# Side-chain requirements of a nanobody against a *Methanococcus maripaludis* protein adenylyltransferase

Target, the protein adenylyltransferase: MIIMLSKTSILNDKRIQELCERENIVYLGLFGSYSRGEETKDSDIDFLVKFSGNKSLFKIIKISKELSKIFGKKVDLVTENSLSKYIKKDVLKDIEVIYNVE

Starting binder, a 126-residue nanobody (VHH): EVQLVESGGGVVQPGGSLRLSCAASGFPIFFPDMYWYRQAAGIERELIASISGRGFTLYVDSVKGRFTISRDNSENTMYLQMNSLRAEDTGLYYCARFKSDDDDDYDIDNPDDFYWGQGTLVTVSS

The site combines a hydrophobic helical surface (target L57, F58 and I61), strands bearing target D46, D76 and V78, and several lysines, including target K62, K65 and K74. The starting binder places CDR2 against the strands, framework residues against target L57, and CDR3 along the helix, while its CDR1 residue D33 pairs with target K74. Numbering is sequential along each chain and follows no antibody scheme.

All structures and binding effects described here are computed, not measured. Each mutant makes one or more swaps in the current lead, the best binder so far, and is compared with it.

## 1. F56D + L58D

The F56D + L58D mutant is predicted to bind far less strongly than the starting design. In CDR2, F56 originally rests against target F31, D76 and V78, and L58 against target L57 and T79. The mutant cannot be placed reliably, but aspartates probably suit this largely nonpolar surface poorly, especially beside the acidic target D76.

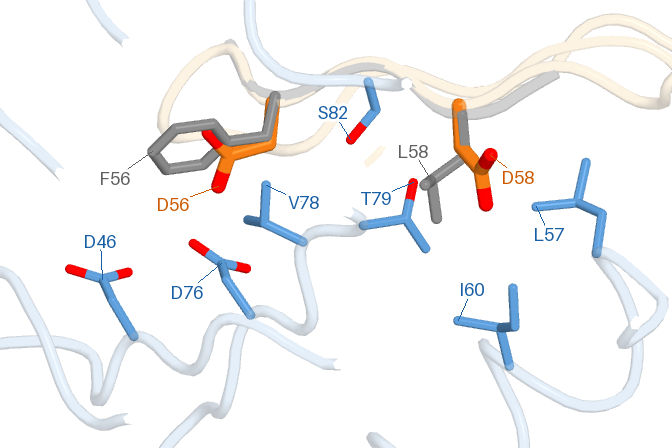
F56D + L58D laid onto the earlier design's pose, with old side chains gray, new ones orange, and target residues, including L57, D76, V78 and T79, blue. These views use one predicted model apiece and draw its polar contacts as dashes; the text counts only contacts that most of the models share.

## 2. T57Y

For T57Y, the computed verdict is an impaired binder. This CDR2 threonine only grazes target S82, and the tyrosine mutant has no dependable pose. With so little contact to lose, the cost may come from fitting a large ring between binder F56 and L58.

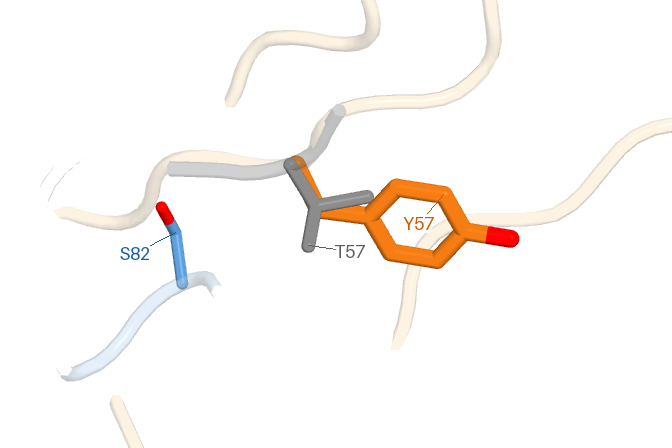
T57Y beside target S82.

## 3. R54H + D104E

Against the current lead, R54H + D104E is predicted to leave binding about unchanged. In CDR2, the salt bridge from R54 to target D46 gives way to a histidine that hydrogen-bonds to and lies against target D44. In CDR3, the longer E104 reaches target S68 and K69, while binder F56 exchanges target D76 for L83. Gains and losses may balance, and neither swap is kept.

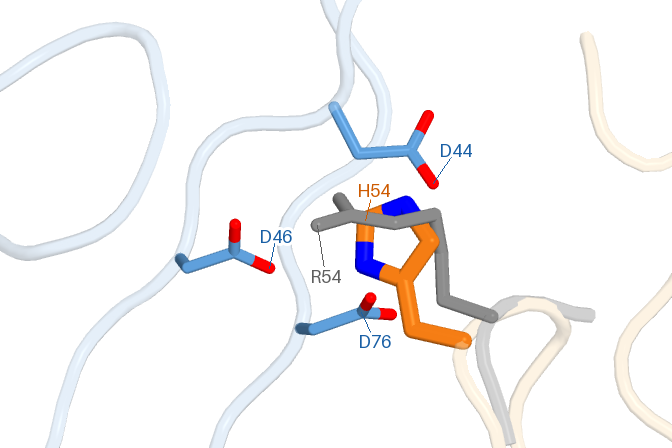
R54H with target D44, D46 and D76.

## 4. F56V

With the current lead as the baseline, F56V lowers predicted affinity. Valine keeps the contact with target V78 but loses target F31 and D76, and a new contact between binder K64 and target N81 does not make up the difference. Position 56 appears to need the reach of a ring as well as hydrophobicity.

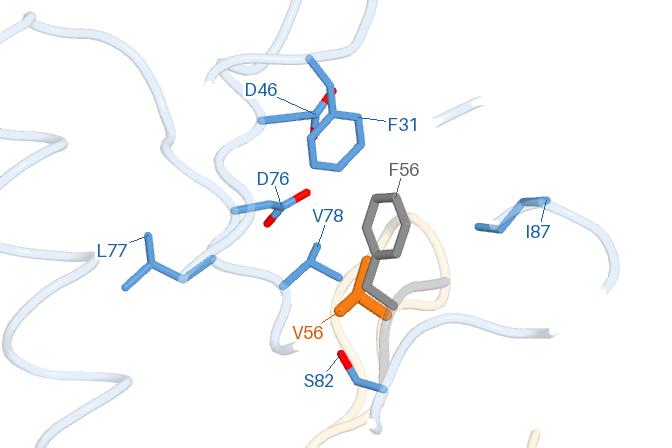
F56V with target F31, D76, V78 and their neighbours.

## 5. D103Y + D109L

Under D103Y + D109L, the modelled interaction is essentially undisturbed. Where D103 meets only target K74, tyrosine spreads over target S68, G72, K73 and K74. Further along CDR3, L109 retains target F58 but gives up the salt bridge to target K62. The effects may cancel or both be small, and the starting design remains the lead.

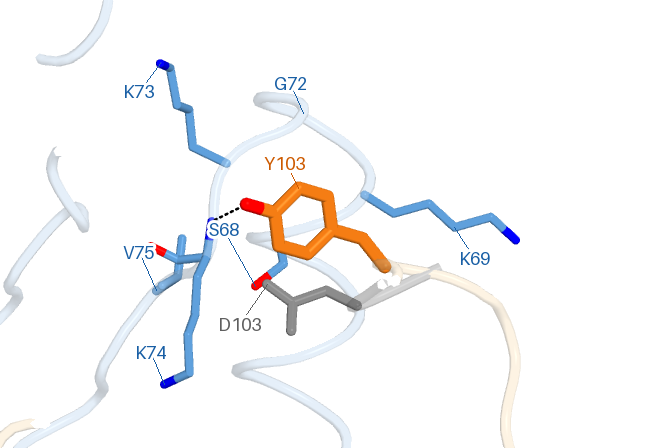
D103Y with target S68, G72, K73 and K74.

## 6. F56S + L58N

The F56S + L58N pair sharply reduces predicted affinity. Small polar groups replace the side chains that cover target F31, V78 and L57, and no trustworthy pose emerges. Since these replacements are uncharged, the result suggests that losing nonpolar bulk in CDR2 is damaging even without charge repulsion.

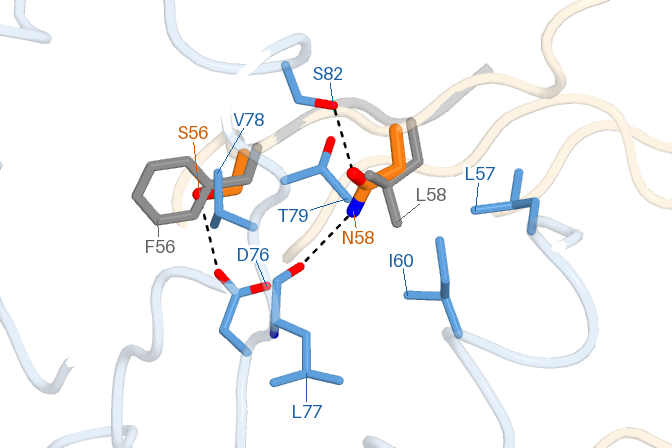
F56S + L58N with target L57, D76, V78 and T79.

## 7. L58W

In the model, the L58W mutant seems to bind far less strongly than the current lead. Leucine fits against target L57 and T79, whereas the tryptophan mutant finds no convincing placement. Tryptophan is also hydrophobic, so its size or shape is the likelier problem.

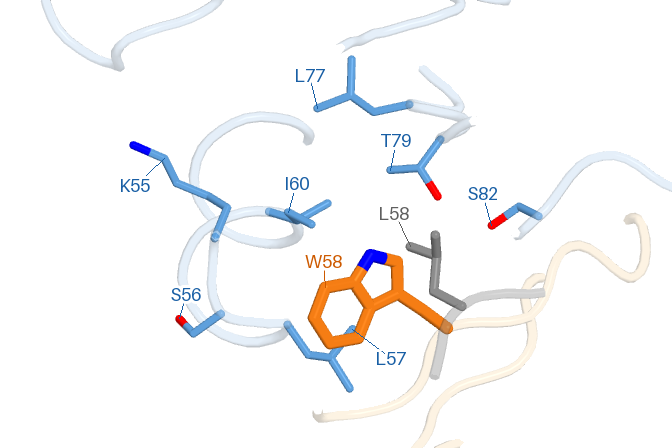
L58W with target L57, I60, T79 and nearby residues.

## 8. L58N + Y106W

The prediction for L58N + Y106W is a weaker binder. Asparagine removes the leucine that meets target L57, and tryptophan replaces a CDR3 tyrosine that lies along target K65 and forms a backbone hydrogen bond with it. The new contacts are uncertain, and the loss cannot be assigned to either swap alone.

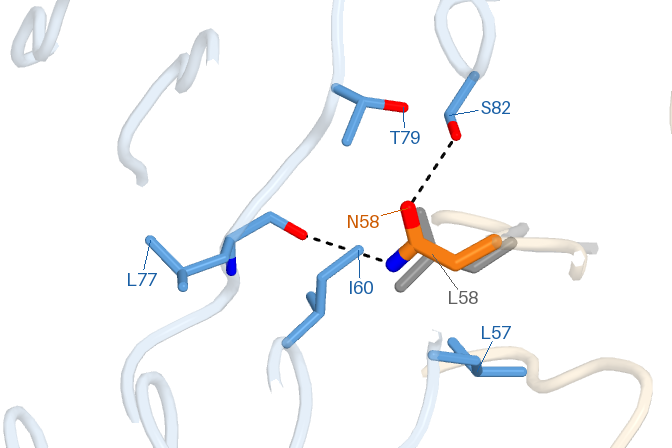
L58N with target L57, I60 and T79.

## 9. S52H

Relative to the current lead, S52H is expected to make a poorer binder. The CDR2 serine lightly touches target K74 and D76, and the mutant's position on the target is unresolved. An imidazole ring may crowd this spot, close to the salt bridge made by binder D33.

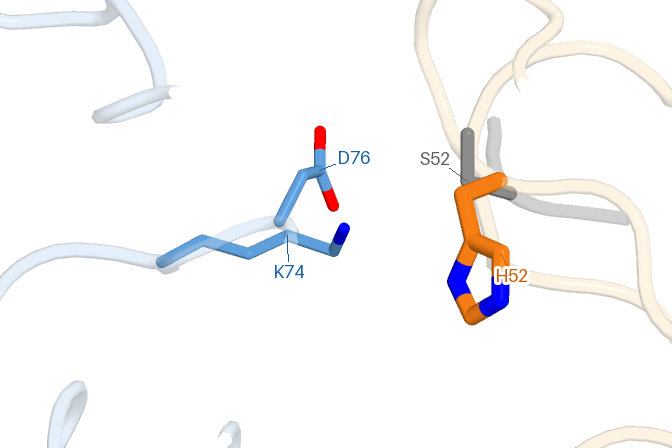
S52H beside target K74 and D76.

## 10. D103G + D104R

D103G + D104R keeps predicted affinity near baseline and is not retained. Glycine gives up the packing against target K74, arginine merely brushes target K65, K69 and G72, and binder F56 shifts from target D76 to L83. Despite the surrounding lysines, these CDR3 aspartates appear to contribute little through their charge.

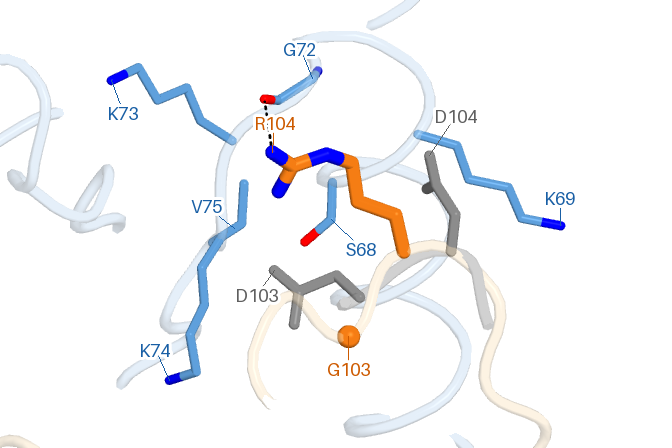
D103G + D104R with target S68, K69, G72 and K74.

## 11. D104K

With D104K, the computed interaction is about as strong as before, and the lead stands. Lysine, like aspartate, makes only glancing contact with target K69. Tolerance of a full charge reversal suggests that this side chain mostly faces solvent.

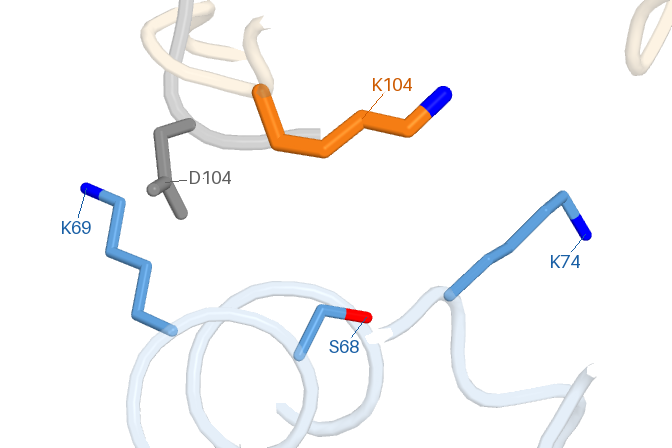
D104K with target S68, K69 and K74.

## 12. S100G + D102F

The S100G + D102F pair enhances predicted affinity, and this mutant becomes the current lead. Neither original CDR3 residue holds a steady target contact. F102 now lies across target S68, G72, K73 and K74, and binder D101 gains a backbone hydrogen bond to target K65.

A phenyl ring can pack against backbone and the aliphatic stems of lysines, which plausibly explains its fit on so polar a patch. G100 still has no lasting contact and may help the loop bend, but this mutant does not separate the two swaps.

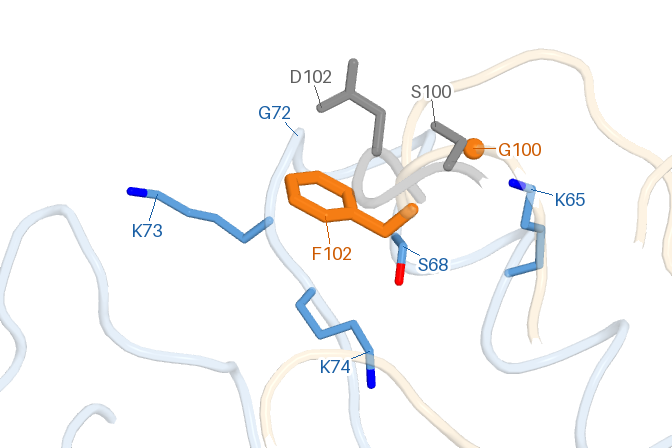
S100G + D102F with target K65, S68, G72, K73 and K74.

## 13. F114L

The F114L mutant is predicted to bind more strongly than the current lead and replaces it, carrying S100G + D102F along. Neither phenylalanine nor leucine at this late CDR3 position steadily touches the target, so the contacts do not explain the gain. An indirect effect on loop shape is possible.

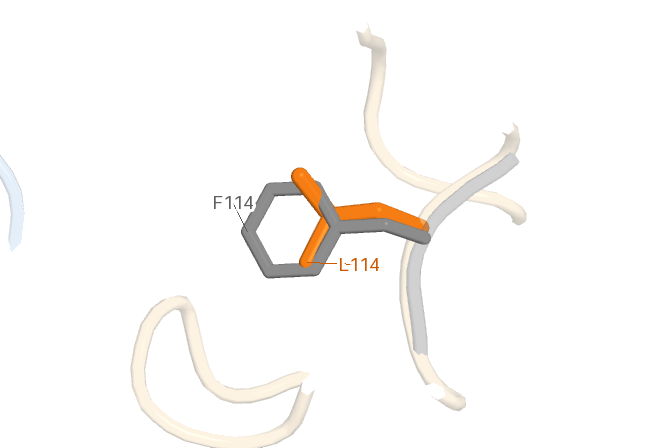
F114L, with no target residue close enough to be drawn.

## 14. F56Y

For F56Y, the computed verdict is an equivalent binder, so phenylalanine stays. Tyrosine covers the same target residues, F31, D76 and V78. Set beside the loss with valine, this suggests that the aromatic ring matters and that an added hydroxyl is tolerated without benefit.

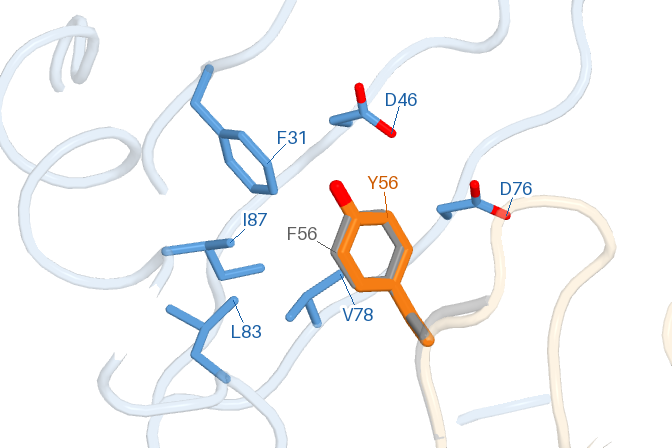
F56Y with target F31, D76, V78 and L83.

## 15. D103E

Against the current lead, D103E is expected to leave binding much the same, and it is not adopted. Faint contacts with target K65 and K69 disappear, while binder Y106 gains a backbone hydrogen bond to target K65. Position 103 again looks permissive.

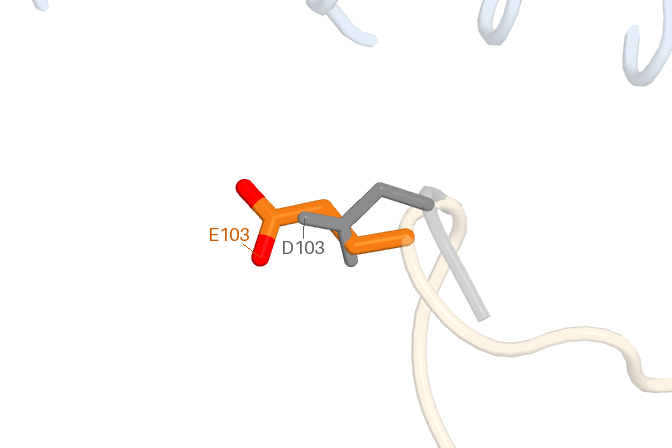
D103E, with no target residue near enough to be shown.

## 16. F102E + D104E

Taking the current lead as baseline, F102E + D104E lowers modelled affinity. Of the patch that F102 covers, glutamate retains only target K74. Both positions lose the backbone hydrogen bonds they make to target K65 in the lead, although binder F98 now meets that lysine. Negative charge seems a poor substitute for the ring, but the swaps are not separated here.

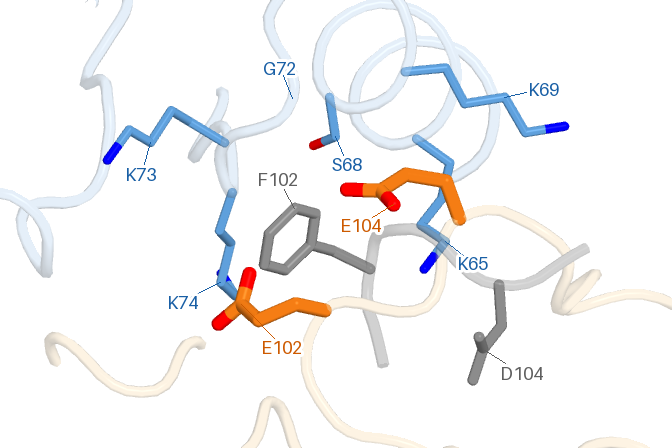
F102E + D104E with target K65, S68, K69 and K74.

## 17. F102D

With F102D, the predicted interaction is undermined. The restored aspartate has no stable target contact, and binder D104 loses its backbone hydrogen bond to target K65, which binder F98 again touches. Because G100 and L114 remain, this reversion isolates F102 as a contributor, probably through both packing and holding the loop in place.

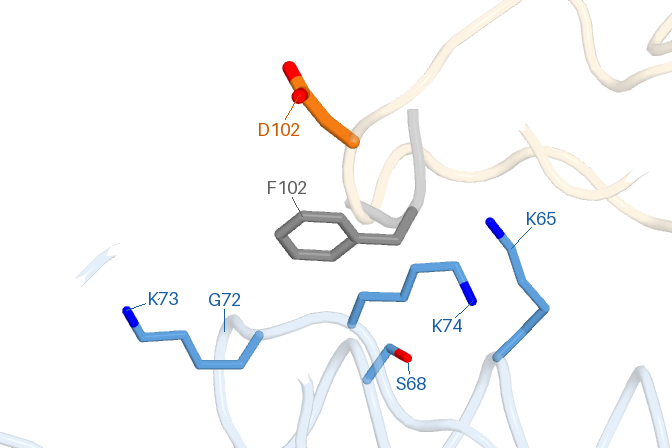
F102D with target K65, S68, G72, K73 and K74.

## 18. D33Q

The D33Q swap greatly reduces predicted affinity. In CDR1, D33 forms a salt bridge with target K74 while sitting near the like charge of target D76. Glutamine removes both interactions and only skims target I61 and K74, so the salt bridge appears to be worth much more than any relief from repulsion.

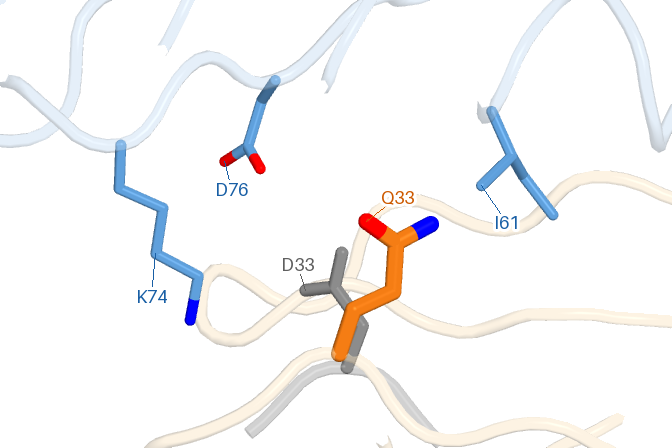
D33Q with target I61, K74 and D76.

## The final design and what the target favors

The best design carries S100G + D102F + F114L. It is predicted to bind far better than the starting nanobody, with moderate confidence in the modelled interface.

Final sequence: EVQLVESGGGVVQPGGSLRLSCAASGFPIFFPDMYWYRQAAGIERELIASISGRGFTLYVDSVKGRFTISRDNSENTMYLQMNSLRAEDTGLYYCARFKGDFDDDYDIDNPDDLYWGQGTLVTVSS

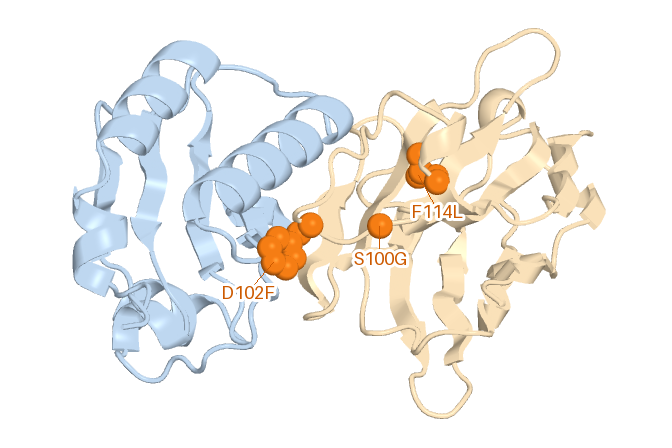
The final complex, with the target pale blue, the binder pale orange, and the side chains that differ from the start as orange spheres.

The predictions favor a binder with aspartate at 33 to pair with target K74, an aromatic ring at 56 over target F31 and V78, and leucine at 58 against target L57 and T79. In CDR3 they favor phenylalanine at 102, covering target S68 and G72 to K74, and leucine at 114, for reasons the contacts leave open. Glycine at 100 accompanies these without being tested alone. Binder Y35, L47, V60, F98 and I108 also cover the hydrophobic helical surface, though their preferences are unexplored.

Binder positions 103 and 104 tolerate varied side chains, so a nearby target lysine does not by itself call for an acid. The predictions argue against replacing D33 with a neutral amide, placing small polar or acidic residues at 56 and 58 together, shrinking the ring at 56, adding bulky rings at 52, 57 or 58, and putting an acid at 102.